# Redesigning a minibinder for an FMN reductase-like protein

A surface built largely from loops poses an awkward chemical problem. Its greasy side chains lie among charges and backbone groups that are already well served by water, so a binder must cover the former without stranding the latter. The site studied here, mostly loops with some helix alongside, belongs to an NADPH-dependent FMN reductase-like domain-containing protein from Lactobacillaceae.

Target sequence: MRPKLIGIVGSNADFSFNRILLQYMKRHFAETVDIEIQEINGVPLFCENEMKTPPAIVNEMADKIEDADGVIIAAPEYDHAIPAALKSVIEWLSSARHPFNDQHVMIVGASYGIQGTVRSQMNLRQVLDPPGVNANVLPGNEFMLSNVKDKFNENGEITDEGTIKFLDSCMNNFLTYSKIGNDANAVLH

Starting minibinder, 65 residues: RLLTEEEKEELFEKNFREALEYGNPDQGIPVSPDDDDEGYVSKKEFRRLFQIFLNSYDIEERLKQ

This is the structural model for those sequences.
């Protein structure tokens, strides 16, 4: 049975290359992994007063993440960081629920400019590290797709052979990383 | 659900107009109404990029069916 991954779109915008990237990955890896794309649209702003009765959409996301074999987060870069909407979702998922605890995460990013979401990805690693989140983020596999105007064909497919090979390597490493960790968790608990 | 060609054109015009007026901070695409504004994306180039979004949407919708 194919591993189940949740691909979180880290932007609430209608038009996002990070959504296109996740949609491409879902199709590209379809024979080896089942990626379910999770939007963050409609998640209310985190409010500390509402932690004990979180919105239904927060509980639904937490259940999906908890049940998954791993999570991919595609995060655009807004003001050198992840978007406020994604940060707010993570605040829900570090306070009201804790589905990232011991969960495995791969970070990817796509940008119109040359930076490839590098600062956003560094910021996100910091955000996922605290004990309330406690995610196992894949080290050393930094997929940063810069200059996206030239990277996708008309159907949202990456065409550069070197880029595809690197993405394949990141995914293969992530699938191994998450498999080993999940097997260890099942034995110890 | 799949979008009609008319719905796609309406969605394009809406997103282009919004990118011109308010910007697109999540994606950082610098648009201009003028074809020769240096460092900016023309309406024609924005349409090409937006078509990638529309095609990806269609593919995703077909996979659900």
């Amino acid at each position: 049975m194919r591993p189940k991954l949740i691909g979180i779109v880290g932007s609430n915008a209608d038009f996002s290359f990070n959504r296109i990237l996740l949609q491409y990955m879902k199709r590209h890896f379809a024979e080896t992994v089942d990626i379910e794309i999770q939007e963050i649209n409609g998640v209310p702003l985190f409010c500390e007063n509402e932690m004990k009765t979180p919105p239904a959409i927060v509980n639904e996301m937490a259940d999906k993440i908890e049940d998954a074999d791993g999570v991919i987060i595609a995060a655009p870069e807004y003001d050198h960081a992840i978007p406020a909407a994604l940060k707010s979702v993570i605040e829900w998922l570090s306070s009201a629920r804790h589905p990232f605890n011991d969960q495995h995460v791969m970070i990817v990013g796509a940008s119109y400019g040359i930076q490839g979401t590098v600062r956003s990805q560094m910021n996100l690693r910091q955000v996922l590290d605290p004990p309330g989140v406690n995610a196992n983020v894949l080290p050393g596999n930094e997929f940063m797709l810069s200059n996206v105007k030239d990277k996708f064909n008309e159907n949202g497919e990456i065409t550069d052979e070197g880029t595809i090979k690197f993405l394949d390597s990141c995914m293969n490493n992530f699938l191994t990383y998450s498999k080993i960790g999940n097997d260890a968790n099942a034995v110890l608990h | 659900r799949l979008l009609t060609e008319e719905e796609k054109e309406e969605l394009f015009e809406k997103n282009f107009r919004e990118a011109l007026e308010y910007g697109n901070p999540d994606q950082g695409i610098p648009v201009s109404p003028d074809d020769d504004d240096e460092g900016y994306v023309s309406k024609k180039e924005f349409r090409r990029l937006f078509q990638i979004f529309l095609n990806s949407y269609d593919i995703e919708e077909r996979l659900k069916q």

All structures and binding effects below are model predictions, and experiments might show something different. Each candidate is made from the best design so far, called the template, and compared with it. The first template is the starting design, which has no reliably predicted position on the target.

## Q27N

The first candidate shortens binder loop residue Q27 by one methylene while keeping its amide. Without a dependable complex, Q27 has no assignable contacts.

The change is predicted to be neutral. The binder's placement remains uncertain, and the template stays as it is.

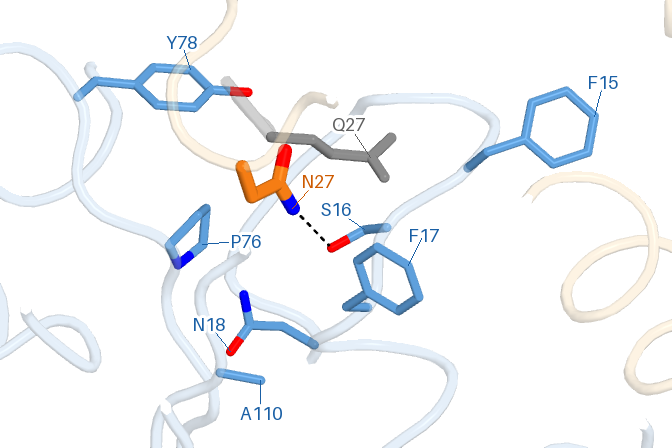
Q27N near target F15, S16, F17 and Y78, with the old side chain gray, the new one orange and target residues blue, as in all the close-ups. Throughout, dashed lines are the polar contacts of just the one model drawn; the text follows the consensus of the predictions, so the two can differ.

## K14P

K14, in the binder's first helix and likewise without known partners, becomes proline.

Predicted affinity is lower, and the change is dropped. There is still no trustworthy pose to interpret, but proline lacks the backbone NH that a helix needs and may disturb the fold.

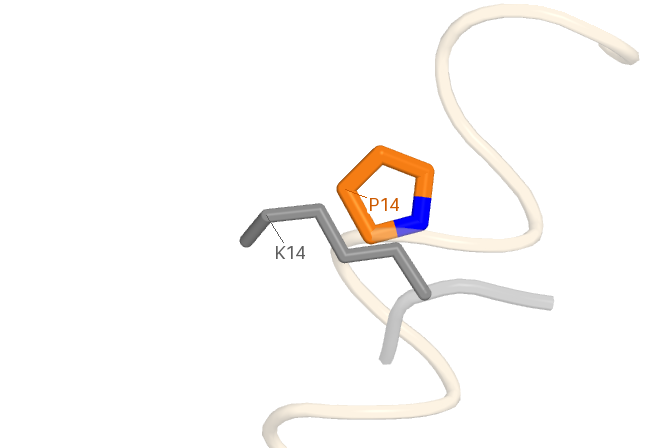
K14P with the old binder laid onto the new pose and no target residue close enough to be drawn.

## F53I

In the binder's second helix, F53 trades its aromatic ring for a smaller, branched side chain. Its contacts are also undefined at this stage.

This is computed to be unfavorable, so F53 stays. Neither version docks convincingly, which leaves the cause open.

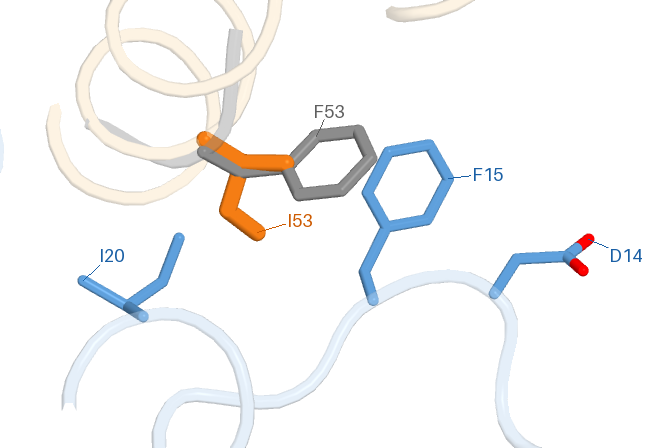
F53I with target D14, F15 and I20.

## I29F

This candidate makes the opposite exchange at binder loop residue I29, which has no established partner.

The change is predicted to be beneficial, and it enters the template. A credible pose now emerges, with F29 resting against target Y112. A broad ring plausibly gives the loop a better surface for meeting that tyrosine.

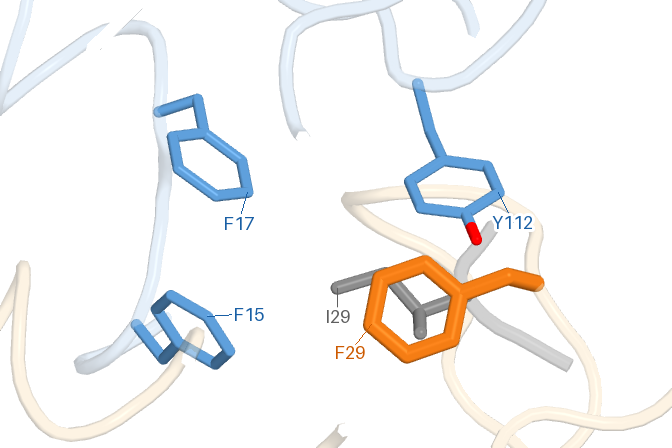
I29F with target F15, F17 and Y112.

## Q27N and E60M

Q27N returns, paired with E60M in the second helix. In the current template, binder Q27 lies against target F17, and binder E60 forms a salt bridge with target K26.

The modelled interaction gets much stronger, and both changes are carried forward. N27 hydrogen-bonds to the backbone of target F15 and F17, touches S16, and makes a backbone-to-backbone hydrogen bond with Y112. M60 lies along target Q23, K26 and R27, whose long side chains offer nonpolar stems. Elsewhere, binder F29 reaches target F15, binder P30 meets target Y112, and binder S56 hydrogen-bonds to target Q23.

The shorter amide appears well spaced for the target's backbone, though this pair cannot show how the credit divides. Q27N was neutral earlier, so its value may depend on its neighbors, such as F29.

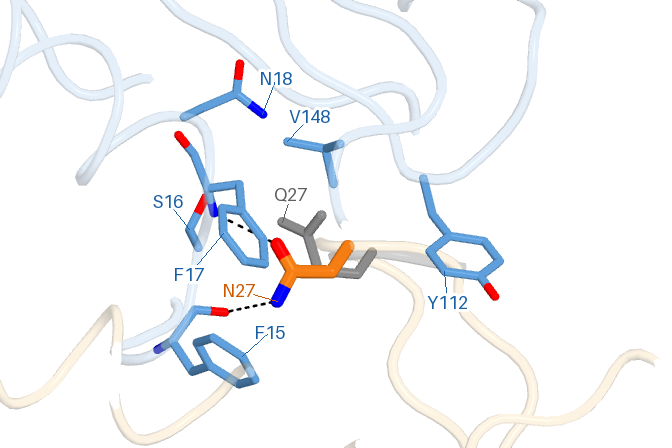
Q27N with target F15, S16, F17 and Y112.

## V41I

Binder loop residue V41, which touches target Y112, gains one carbon.

Predicted affinity is far lower, and valine is retained. I41 still touches Y112, but binder D26 loses its hydrogen bond to target S11 and its contact with A13, while binder N27 loses its bond to the target F15 backbone. The extra bulk probably shifts the loop out of register. A change can preserve its own contact and still spoil others.

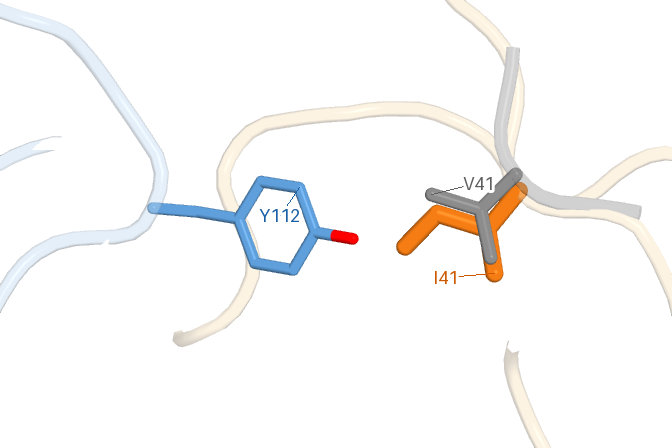
V41I beside target Y112.

## I52M

I52, on the binder's second helix, nestles among target F17, I20, F152, N153 and E154. Methionine is similarly hydrophobic, but unbranched and more flexible.

The change is predicted to be strongly deleterious and is discarded. The binder no longer has a well-defined placement, suggesting that this pocket depends on isoleucine's compact shape as well as its greasiness.

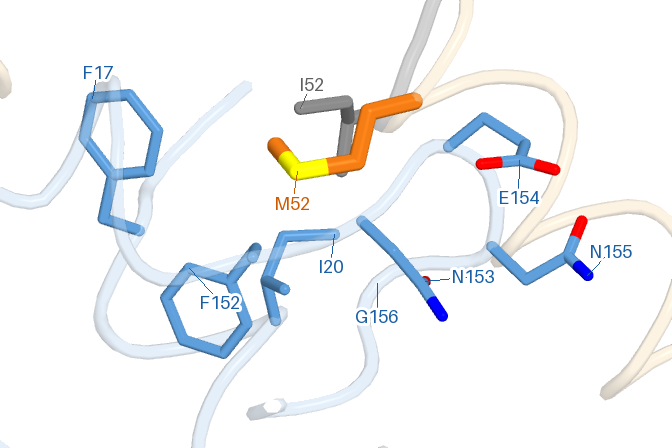
I52M with target F17, I20 and the stretch from F152 to G156.

## D26Y and E45N

Binder loop residue D26 hydrogen-bonds to target S11, S16 and Y78, and also fits against A13 and P76. Binder E45, in the second helix, pairs with target K149. This candidate makes the first aromatic and the second a neutral amide.

Together they are computed to be highly unfavorable, and neither is kept. The pose becomes unreliable. Tyrosine seems too large for the aspartate's niche, and asparagine cannot form a salt bridge, so either or both could be responsible.

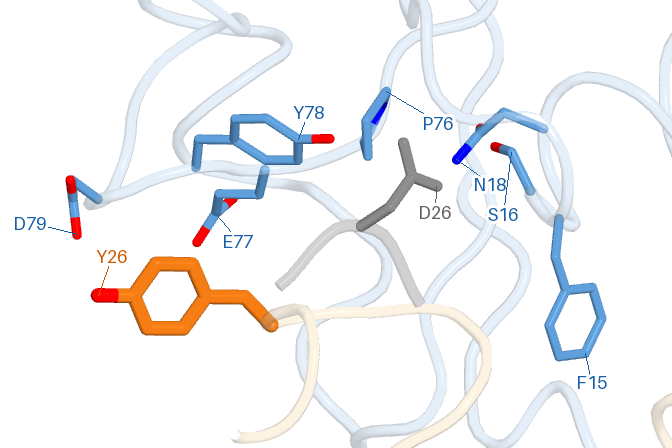
D26Y, with the variant laid onto the earlier design's pose, near target S16, P76 and Y78.

## F46M and N55L

Both changes fall in the binder's second helix, where F46 contacts target F15 and N55 hydrogen-bonds to the backbone of target E154.

The modelled interaction gets much weaker, leaving the template unchanged. No dependable complex is found. Methionine gives up a ring-to-ring contact and leucine cannot supply the side-chain hydrogen bond, but their separate costs are unknown.

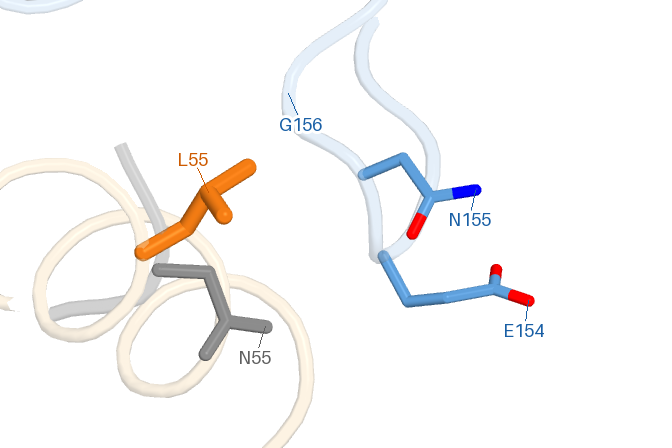
N55L with target E154, N155 and G156.

## P25K

Binder loop residue P25 only grazes target E77 and Y78. Lysine replaces it with a long, positively charged side chain.

Predicted affinity is higher, and K25 joins the template. It lies against target Y78 and forms a salt bridge with D79, so both its hydrocarbon stem and its charged tip seem useful. The gain comes despite loss of the bridge between binder E45 and target K149.

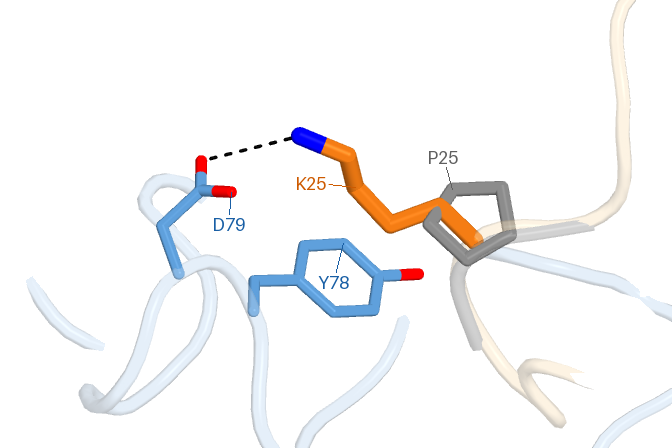
P25K with target Y78 and D79.

## N24D and P33E

Two binder loop residues, N24 and P33, become acidic. Neither has a consistent contact with the target beforehand.

The pair is computed to be favorable, and both are adopted. D24 merely brushes target F15, and E33 has no regular partner. Farther off, binder F29 gains contact with target K149, and binder E45 recovers its salt bridge to that lysine. The new residues' own contacts do not explain the result. An indirect effect on loop shape is possible.

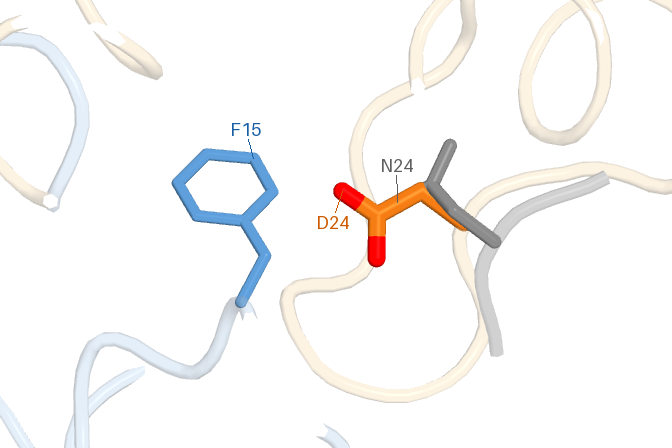
N24D near target F15.

## F29Y

Binder F29 is now surrounded by target F15, F17, Y112, V148 and K149. Tyrosine adds a hydroxyl to its ring.

This change is predicted to be deleterious, so the template keeps phenylalanine. Y29 has only a glancing contact with Y112. Binder D24 and N27 gain contacts with that target tyrosine, including a hydrogen bond from D24, while binder P30 and G39 lose theirs. The mostly nonpolar pocket probably accommodates the hydroxyl poorly, causing the loop to rearrange.

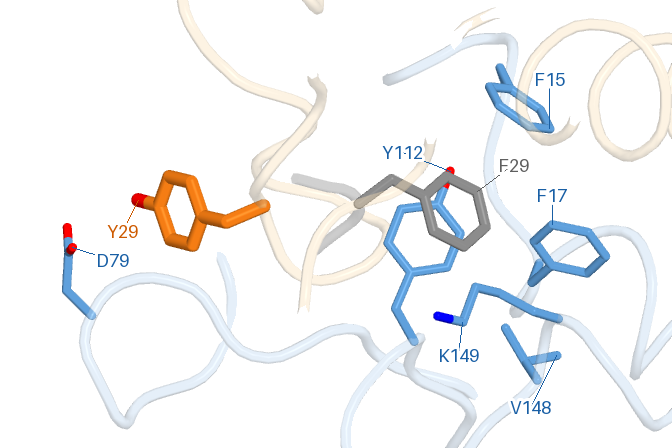
F29Y with target F15, F17, Y112, V148 and K149.

## F50K

F50, in the binder's second helix, sits against target F15. This candidate substitutes a charged lysine.

Predicted affinity falls sharply, and F50 is kept. The model can no longer place the binder with confidence. Lysine likely makes a poor cover for the target's ring, and may also unsettle the binder's own hydrophobic packing.

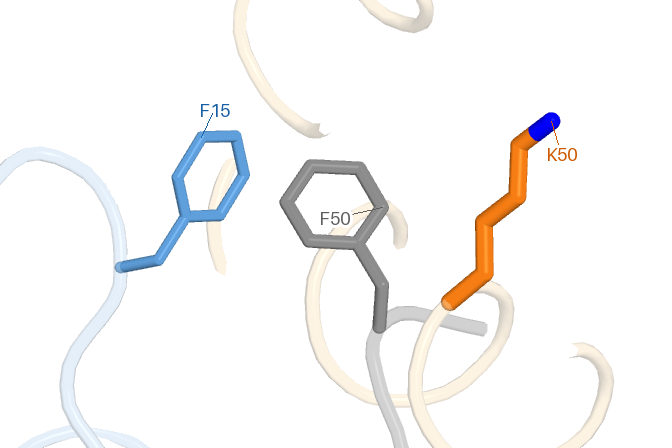
F50K beside target F15.

## D26V

Binder D26, with its hydrogen bonds to target S11, S16 and Y78, now changes alone to a small nonpolar residue.

The change is computed to be very unfavorable and is rejected, again with no reliable pose. Since valine is close to aspartate in size, the likely loss is the carboxylate's hydrogen bonding. That could also account for the earlier result with D26Y.

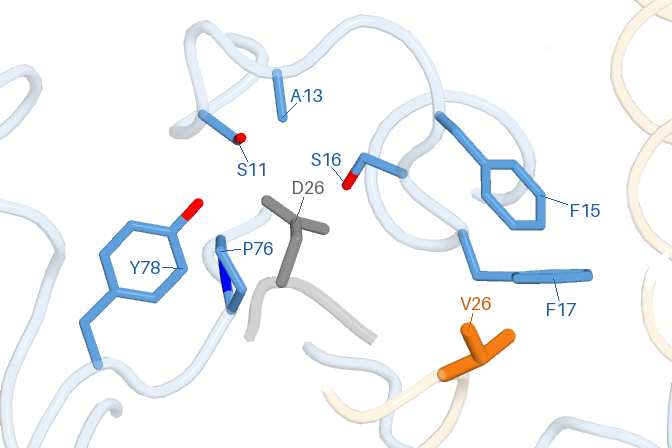
D26V, with the variant laid onto the earlier design's pose, near target S11, A13, S16 and Y78.

## E18R and M60E

Binder E18, in the first helix, has no lasting target contact and reverses its charge. Binder M60, lying along target Q23, K26 and R27, returns to glutamate.

The combination is predicted to be neutral, and the template stands. R18 finds no steady partner. E60 touches target Q23 and forms salt bridges with K26 and R27, while binder S56 loses its hydrogen bond to Q23. Position 60 seems able to use either the stems or the charges of these target residues. This hints that Q27N supplied much of the earlier joint gain, although the accompanying E18R prevents a clean test.

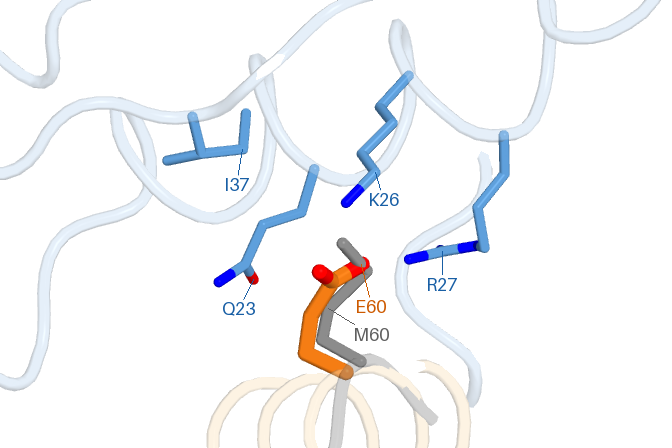
M60E with target Q23, K26, R27 and I37.

## The resulting design

The best design carries N24D, P25K, Q27N, I29F, P33E and E60M. Its predicted affinity is far higher than that of the start, and its interface is modelled with confidence.

Final sequence: RLLTEEEKEELFEKNFREALEYGDKDNGFPVSEDDDDEGYVSKKEFRRLFQIFLNSYDIMERLKQ

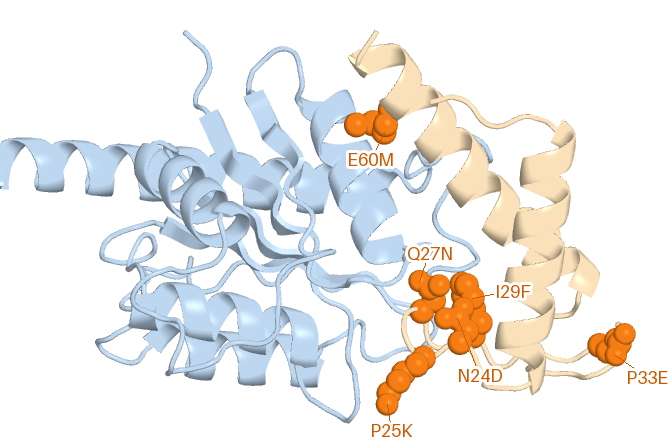
The whole final complex, with the target pale blue, the binder pale orange and side chains that differ from the start as orange spheres.

## What this target wants

The predictions favor a closely fitted binder loop. Aspartate at 26 accepts hydrogen bonds from target S11, S16 and Y78, asparagine at 27 engages the target backbone, and lysine at 25 reaches target Y78 and D79. Phenylalanine at 29 fills the pocket among target F15, F17, Y112 and V148, while valine at 41 meets Y112 without apparent crowding.

Along the binder's second helix, they favor branched isoleucine at 52, against target F17, I20 and F152, and phenylalanines at 50 and 53, against target F15. Binder F46, E45 and N55 also make sensible contacts, but were changed only in pairs, so their individual worth is less certain. Position 60 appears to accept methionine or glutamate.

The predictions argue against removing the carboxylate at binder position 26, adding a hydroxyl at 29, enlarging 41, unbranching 52, charging 50 or placing proline at 14. At the heart of this interface, even a chemically similar side chain can be a poor modelled fit.